# Antibody Fv variants against a Colwellia STAS/SEC14 domain-containing protein

The surface covered by the antibody comprised two helical stretches and the loops following them, on a STAS/SEC14 domain-containing protein from an unclassified Colwellia. It offered hydrophobic side chains, exposed backbone groups and several lysines. All structures and binding changes described here were computed, and none was measured experimentally.

Target sequence: MIQKFASHGQCQLTLDNNIIIIDAEGPWNVEFFKQMHANLQQVVLENFININYGIIVILKGETLATQEGLDYHLYKVKHGTAKAIAINMIHSSFALTTQLEFEAVYKKAGIKNKFFSDTPTAKQWLEKELVSL

Starting Fv: VH: QITLKESGPTLVKPTQTLTLTCTFSGFSLDYKNSRLSWIRQPPGKALEWLASIDDKDEKYYNPSLKSRLTVTKDTSKNQVVLTMTNMDPVDTATYYCARELFKLMRYWGQGTLVTVSS VL: DIQMTQSPSSLSTSVGDRVTITCRASQDVGTNFAWYQQKPGKAPKLLIYDIAVLNSGVASRFSGSGSGTDFTFTISSLQPEDVATYFCQQSHSFPRTFGQGTKLEIK

Co-folded model of the target and the binder:
């Protein structure tokens, strides 16, 4: 018997030119990452199939993820199309733990990444990365 | 507007080498985790994936045909070339190129029929 | 290699009927599963990806379901323009493999 679990966590995706901003409030299970990546893929297929783009993730609240969730996230990021990802954890209750876990995921996925304490600085960094080939 | 078009000979003789070119527009082969794939379909039969080449110049081949296949790309010309050696009448098929995104063939050329006969 | 087995191989039914096509993978493919439509003389067209997600511009009468190794494609009310061959595909691993197809005709 296959059991389906409700998604834990909330997220909102918005577009700012060639940057997708993902605003996510933890904690997160694998069902959250499945829904978030499905939504992200749709946004990319609709807007960025021939244009380099970047992602800003804003991680808020209890920014903890299940190991199954992190493994799924790694898989989807590894096969994703984003040029770079900027991570803003200023509103995280668990910033050190979150940075260790998500940094490991993004390094294993092979995506260029950098951690920030504010969205304007993250955006500036991504705009520079998107110009470089 | 993404387009792909296959070109090459429509008739080859047994034992000859087939060379097909996919010319595309509306995207770059440098787009991260994008692949250009070759798929064939014998008349009335299933699709068979042949080969892919990705943004990192990594090449993927169908194991059953690997010794006969070579795929290369020329990003300056927006072209990918498939070479298939030692053609046989069973290789008669429509040959497609397609752009693979998120692991699926999302954009297809119209295909070109290649007939292998004496 | 992951084998994809479709059933039935052909199907003849009436406009307005519900159509069901099944596909079995020889091993678990997770969510890396898709359905394509191919009309005579045309290239395949992606209809459904990630098991159940409709591709852009695909009519809502098409749906997909399943998990693991067993997958189902449904047309809720067959229309004349749906006459085509339908293929499943796994993208879990290389080689990418397709089902042998189901030819759909109208009586």
């Amino acid at each position: 018997m296959i059991q389906k679990f409700a998604s834990h966590g909330q997220c909102q995706l918005t577009l700012d030119n060639n940057i997708i901003i993902i605003d996510a409030e933890g904690p997160w299970n694998v069902e959250f990452f499945k829904q978030m990546h499905a939504n992200l893929q749709q946004v990319v297929l609709e807007n960025f199939i021939n244009i380099n783009y970047g992602i800003i993730v804003i991680l808020k609240g209890e920014t903890l993820a299940t190991q199954e969730g992190l493994d799924y996230h790694l898989y989807k990021v590894k096969h994703g199309t984003a040029k770079a990802i900027a991570i803003n954890m200023i509103h995280s209750s668990f910033a050190l733990t979150t940075q260790l876990e998500f940094e490991a995921v993004y390094k294993k996925a092979g995506i260029k990444n950098k951690f920030f304490s504010d969205t304007p600085t993250a955006k500036q960094w991504l705009e520079k990365e998107l110009v470089s080939l | 507007q993404i387009t792909l078009k296959e070109s090459g000979p429509t008739l080859v003789k047994p034992t000859q080498t087939l060379t097909l070119t996919c010319t595309f527009s509306g995207f770059s082969l440098d787009y991260k985790n994008s692949r250009l794939s070759w798929i064939r379909q014998p008349p009335g039969k299933a699709l068979e994936w042949l080969a892919s080449i990705d943004d990192k110049d990594e090449k993927y081949y169908n194991p059953s045909l690997k010794s006969r296949l070579t795929v290369t790309k020329d990003t300056s010309k927006n072209q990918v070339v498939l070479t298939m050696t030692n053609m046989d009448p069973v290789d008669t098929a429509t040959y497609y190129c397609a752009r693979e995104l998120f692991k699926l063939m999302r954009y297809w050329g119209q295909g070109t029929l290649v007939t292998v006969s004496s | 290699d992951i084998q994809m087995t479709q059933s039935p191989s052909s199907l003849s039914t009436s406009v307005g009927d519900r159509v069901t096509i099944t596909c079995r993978a020889s091993q678990d493919v997770g969510t890396n599963f898709a359905w394509y439509q191919q009309k005579p003389g045309k290239a395949p067209k992606l209809l459904i990806y990630d098991i159940a997600v409709l591709n852009s511009g695909v009519a809502s009468r098409f749906s997909g379901s399943g998990s693991g190794t067993d997958f189902t494609f449904t047309i809720s009310s067959l229309q004349p323009e749906d006459v085509a061959t339908y293929f499943c595909q796994q993208s879990h691993s290389f080689p990418r493999t397709f089902g042998q197809g189901t030819k759909l005709e109208i009586k």

Binder residues carry the prefix H: (heavy) or L: (light) and are numbered sequentially along each chain; target residues have no prefix. Each round introduced substitutions into the baseline, the best design up to that point, and was compared with it.

## The CDR-L2 region

Round 1 examined L:Y49T/L:D50Q. The framework residue L:Tyr49 had grazed Gln41 and Leu45, and L:Asp50 had grazed Gln41. Predicted binding was greatly diminished, and the pair was discarded. No reliable pose emerged, and such faint original contacts did not explain the loss.

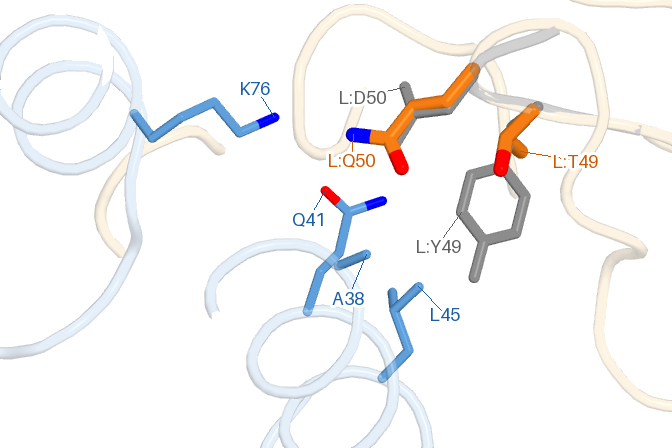
L:Y49T/L:D50Q is overlaid on the baseline pose near Ala38, Gln41, Leu45 and Lys76, with old side chains gray, new ones orange and target residues blue. Only one of the repeated predictions is pictured each time, with dashes for its possible hydrogen bonds; the text goes by what most predictions agree on, which may be fewer bonds.

## CDR-H1 and the other contact loops

Round 2 introduced H:Y31F/H:F102M. H:Tyr31 had packed against Phe48, Ile49, Ile51 and Thr81, hydrogen bonding to Thr81 and the Phe48 backbone, while H:Phe102 had covered Gln41, Val44, Leu45 and Thr81. The pair seemed unfavorable to modelled binding and was dropped. H:Phe31 lost both hydrogen bonds, whereas H:Met102 kept the same partners. Either the missing hydroxyl or the more flexible methionine may have been responsible.

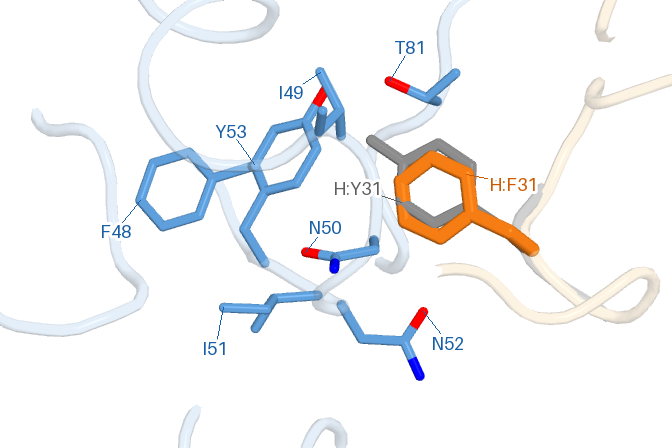
H:Y31F is shown with Phe48, Ile49, Asn50, Ile51, Asn52, Tyr53 and Thr81.

In round 3, H:K32W replaced a lysine that had rested on Thr81 and hydrogen bonded to the Gly110 backbone. All told, the variant was predicted to bind more weakly, and lysine stayed. Tryptophan preserved only the Thr81 contact, suggesting that a flexible donor able to reach the target backbone mattered more than bulk.

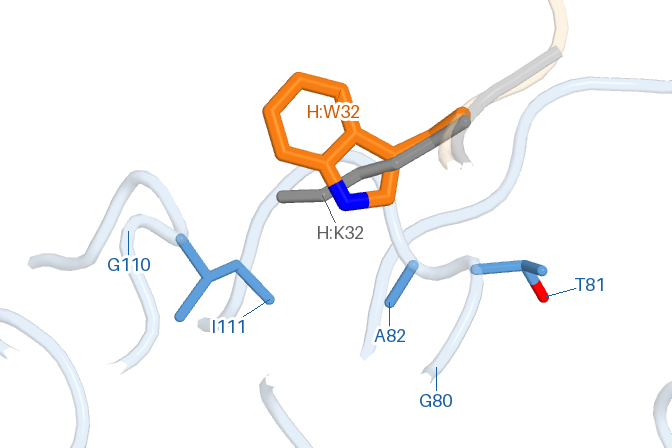
H:K32W is shown with Gly80, Thr81, Ala82, Gly110 and Ile111.

Round 4 tested H:R106L/L:N32A, where H:Arg106 had lain against Leu45 and L:Asn32 had hydrogen bonded to Tyr75. With both in place, computed affinity roughly held, and the baseline was unchanged. Each new side chain only brushed its partner, but H:Phe102 gained contact with Gly80 and L:Asp50 formed a salt bridge with Lys76. These gains may have offset the losses.

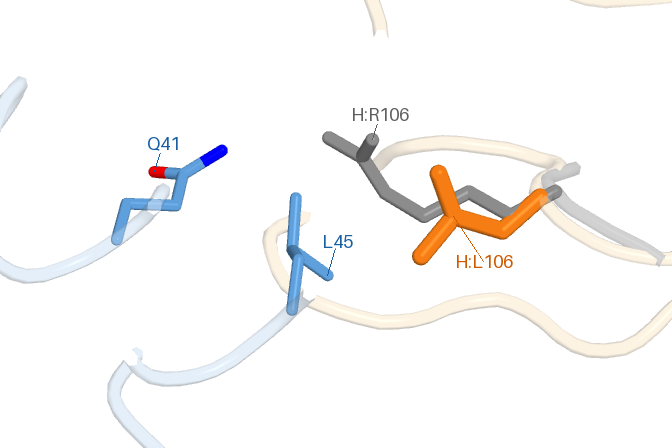
H:R106L is shown beside Gln41 and Leu45.

In round 5, H:Y31A/H:K32G removed the tyrosine lying between Phe48 and Thr81 and the lysine reaching Gly110. Were the binder to take on both, the expected result would be a large loss of binding, so neither was kept. The variant could not be placed with confidence. Stripping adjacent side chains probably cost contact area, and glycine may have loosened CDR-H1.

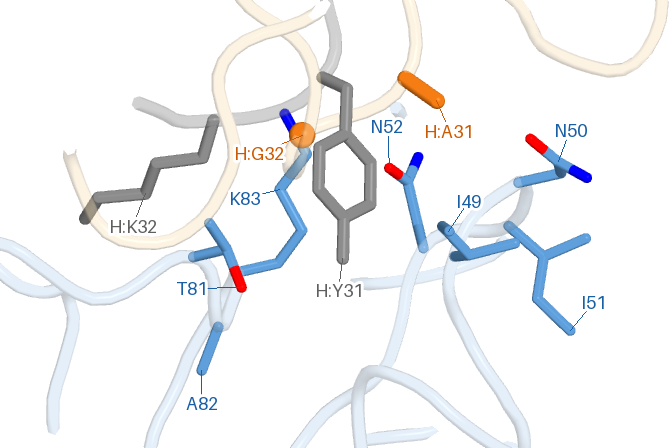
H:Y31A/H:K32G is shown with Ile49, Asn50, Ile51, Asn52, Thr81, Ala82 and Lys83.

Round 6 examined H:K32G/L:N32A, replacing the hydrogen bond partners of Gly110 and Tyr75, respectively. Predicted binding was sharply diminished, and the baseline stood. Again no dependable pose was obtained. Because L:N32A had been tolerated in round 4, glycine was the likelier cause, although it was not tested alone.

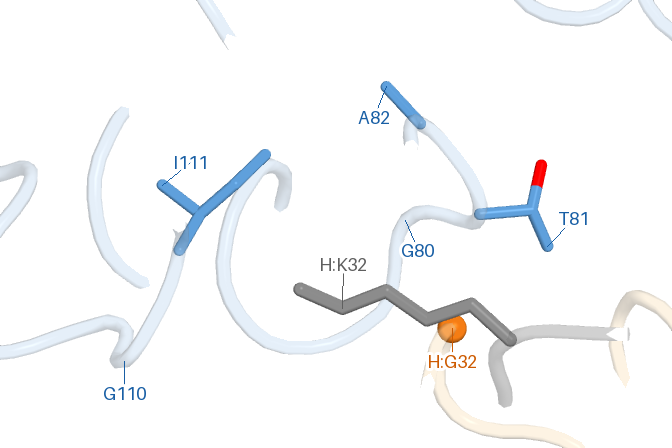
H:K32G is shown with Gly80, Thr81, Ala82, Gly110 and Ile111.

Round 7 introduced H:K32D/L:Y49S. The lysine had engaged Thr81 and Gly110, and the tyrosine had skimmed Gln41 and Leu45. The pair appeared highly unfavorable to modelled binding and was rejected. New contacts could not be assigned. Aspartate cannot donate a hydrogen bond to a backbone carbonyl as lysine can, which may have contributed, but L:Tyr49 had also been removed in the steep decline of round 1.

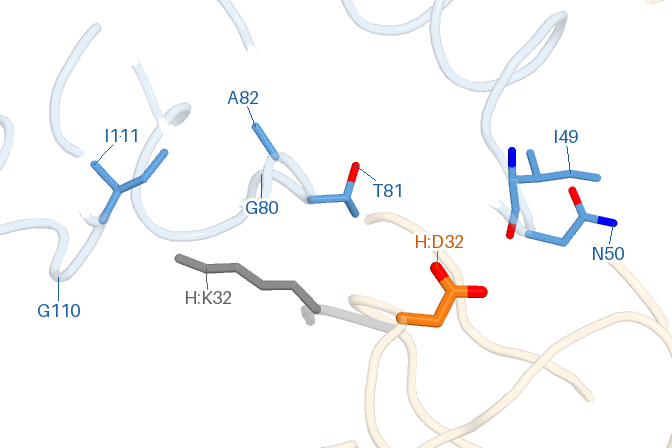
H:K32D is overlaid on the baseline pose with Ile49, Asn50, Gly80, Thr81, Ala82, Gly110 and Ile111.

## The helical face around Lys34 and Tyr75

Round 8 tested H:K103N/L:T31F. H:Lys103 had hydrogen bonded to Tyr75, while L:Thr31 had lacked a consistent partner. Overall, the variant was predicted to bind more strongly and became the baseline. H:Asn103 settled against His79, and L:Phe31 packed against Lys34, Tyr72 and Tyr75, with a hydrogen bond from its backbone to Tyr75. H:Lys32 also gained a bond to the Ala82 backbone. An aromatic ring covering two tyrosines plausibly extended the interface, though the two substitutions were not separated.

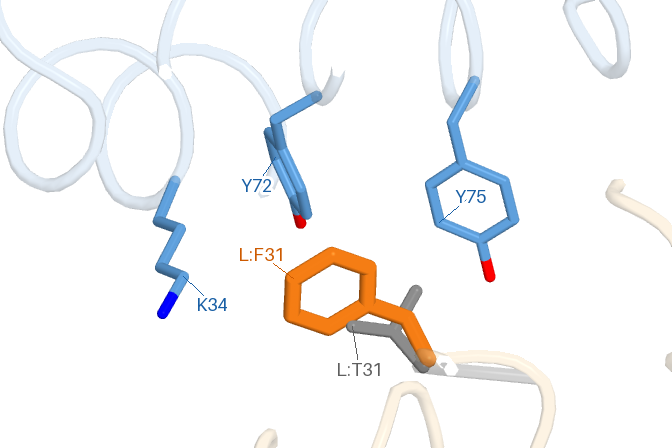
L:T31F is shown with Lys34, Tyr72 and Tyr75, with the preceding binder overlaid on the variant's pose.

Round 9 introduced H:G26N/L:A52S. The backbone of H:Gly26 had hydrogen bonded to Asn50, and L:Ala52 had made no lasting contact. When both were installed, computed affinity rose, and they were carried forward. L:Ser52 hydrogen bonded to Lys34, against which L:Val53 now packed. H:Asn26 merely grazed Asn50, whose hydrogen bond passed to the H:Ser28 backbone, and H:Arg99 lost its bond to the Ile49 backbone. The gain may have come from engaging Lys34, rearranging CDR-H1, or both.

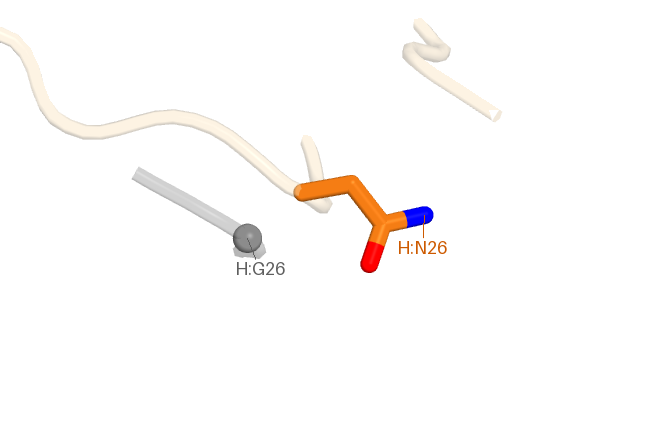
H:G26N is shown with no target residue near enough to draw.

## The heavy chain over Leu45 and Thr81

In round 10, H:R106L alone replaced an arginine that by then only skimmed Gln41 and Leu45. The expected result was improved binding, and the substitution joined the baseline. H:Leu106 packed against Leu45, and L:Asn32 regained a hydrogen bond to Tyr75. A nonpolar side chain probably suited this hydrophobic spot better than a charged one. The neutral result of round 4 had involved both another baseline and a second substitution.

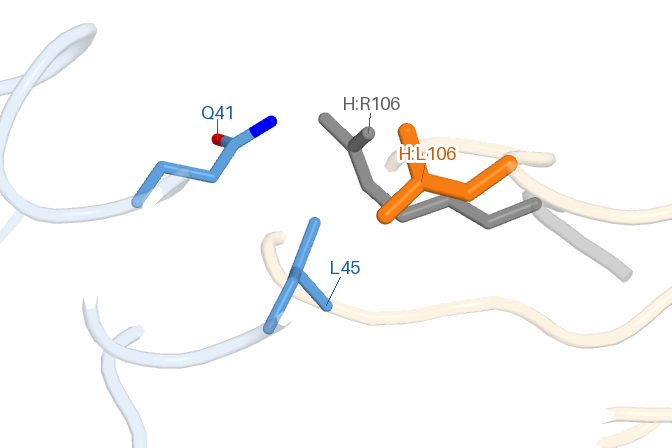
H:R106L is shown with Gln41 and Leu45.

Round 11 examined H:L101R/H:L106T, replacing leucines that had rested on Thr81 and Leu45, respectively. Predicted binding was greatly diminished, so both leucines stayed. H:Arg101 kept the packing and added a hydrogen bond to Thr81, but H:Thr106 made no stable contact. H:Tyr31 lost its hold on Thr81 and the Phe48 backbone, bonding to the Asn50 backbone instead. Arginine may have crowded this region while the smaller, polar threonine gave up hydrophobic packing.

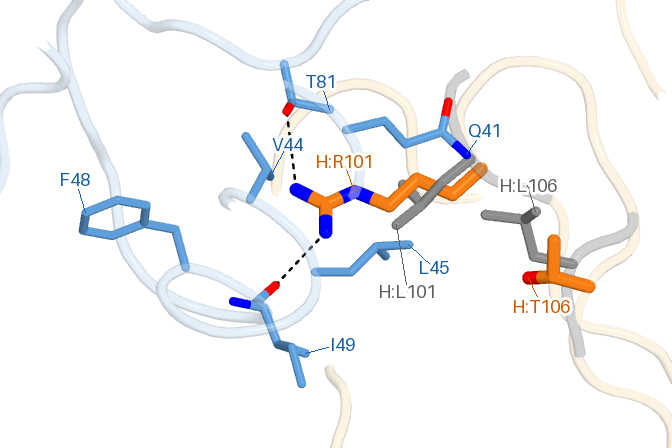
H:L101R/H:L106T is shown with Gln41, Val44, Leu45, Phe48, Ile49 and Thr81.

In round 12, H:Y31S replaced a tyrosine that had contacted Asn50, Ile51 and Thr81 and hydrogen bonded to Thr81 and the Phe48 backbone. It seemed largely inconsequential for modelled binding and was not adopted. Serine only brushed Ile49 and Asn50, so the contacts did not explain the tolerance. Perhaps the broader light-chain interface had reduced dependence on this position.

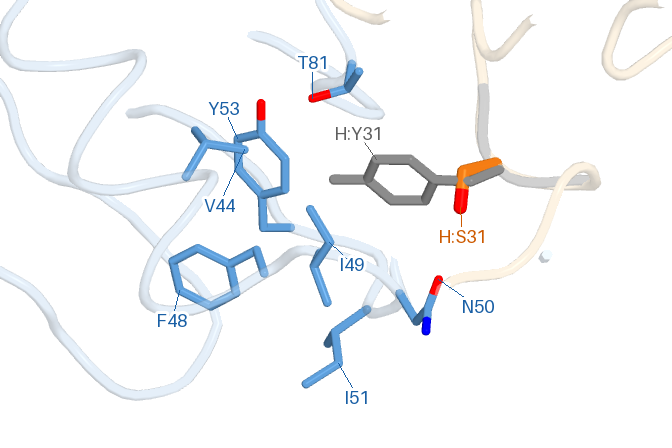
H:Y31S is shown with Val44, Phe48, Ile49, Asn50, Ile51, Tyr53 and Thr81.

## Polar positions near Asn50, Tyr75 and Gly80

Round 13 tested H:R99E/L:N32A. H:Arg99 had lightly touched Ile49 and Asn50, and L:Asn32 had both packed against and hydrogen bonded to Tyr75. All told, the variant was predicted to bind more strongly and became the baseline. H:Glu99 had no persistent contact, while L:Ala32 still lay against Tyr75. That tyrosine lost its contacts with L:Asp50 and hydrogen bonded to H:Asn103, and H:Phe27 gained packing against Ile49. Alanine may have let Tyr75 settle differently, although an indirect effect of the charge reversal remained possible.

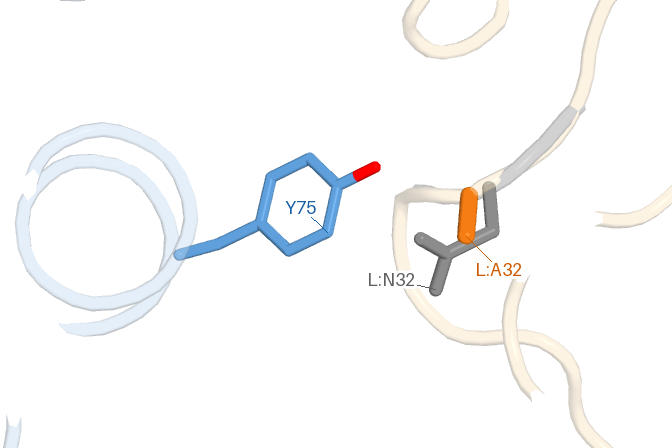
L:N32A is shown beside Tyr75.

Round 14 introduced H:N26Q/H:N33E. H:Asn26 had grazed Ile49 and Asn50, while H:Asn33 had contacted His79 and hydrogen bonded to the Lys78 and Gly80 backbones. With both installed, computed affinity stayed about level, and the baseline was retained. H:Gln26 behaved like its predecessor, H:Glu33 only skimmed Gly80 and Thr81, and H:Phe102 lost contact with those two residues. New packing of H:Ser28 against Asn50 did not obviously account for the tolerance.

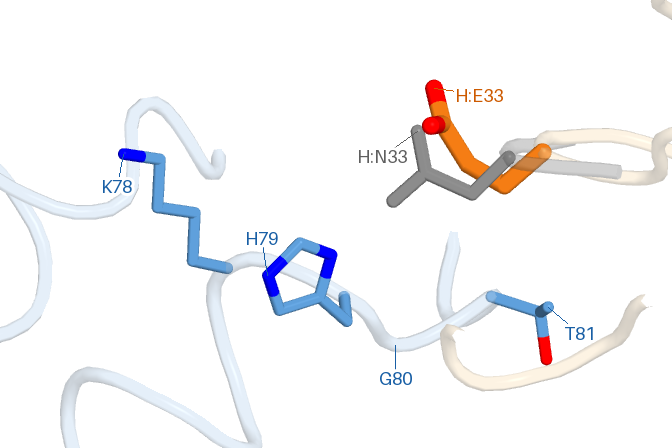
H:N33E is shown with Lys78, His79, Gly80 and Thr81.

## The whole interface

The best design was that of round 13, carrying H:G26N/H:R99E/H:K103N/H:R106L and L:T31F/L:N32A/L:A52S. It ranked far above the start in predicted binding, with a confidently modelled interface.

Final Fv: VH: QITLKESGPTLVKPTQTLTLTCTFSNFSLDYKNSRLSWIRQPPGKALEWLASIDDKDEKYYNPSLKSRLTVTKDTSKNQVVLTMTNMDPVDTATYYCAEELFNLMLYWGQGTLVTVSS VL: DIQMTQSPSSLSTSVGDRVTITCRASQDVGFAFAWYQQKPGKAPKLLIYDISVLNSGVASRFSGSGSGTDFTFTISSLQPEDVATYFCQQSHSFPRTFGQGTKLEIK

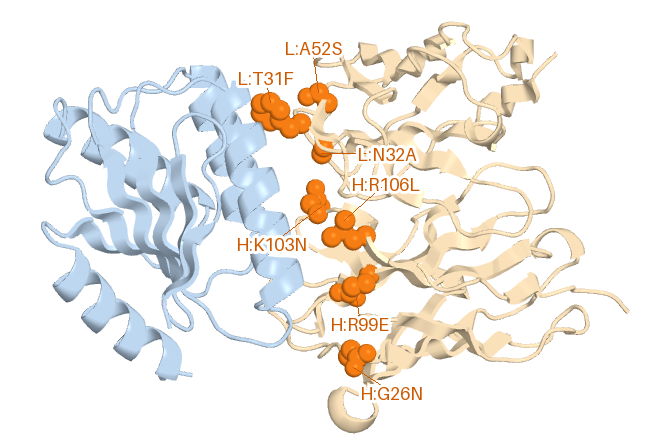
The final complex is shown with the target pale blue, the binder pale orange and side chains differing from the start as orange spheres.

The predictions favored hydrophobic cover on two target patches. Leu45 was met by H:Phe102, H:Leu106 and H:Tyr107, and the Tyr72 and Tyr75 patch by aromatic L:Phe31 beside small L:Ala32. Around these they favored polar partners: H:Lys32 for the target backbone, H:Asn103 for Tyr75, L:Ser52 for Lys34 and acidic L:Asp50 for Lys76. Among the retained substitutions, only H:R106L was shown to improve predicted binding on its own.

H:Tyr31 and H:Asn33 were replaceable in later baselines despite their hydrogen bonds. The predictions argued against replacing H:Lys32 and, on the evidence of paired substitutions only, against shrinking L:Tyr49 or putting charged or polar side chains in place of H:Leu101 and H:Leu106.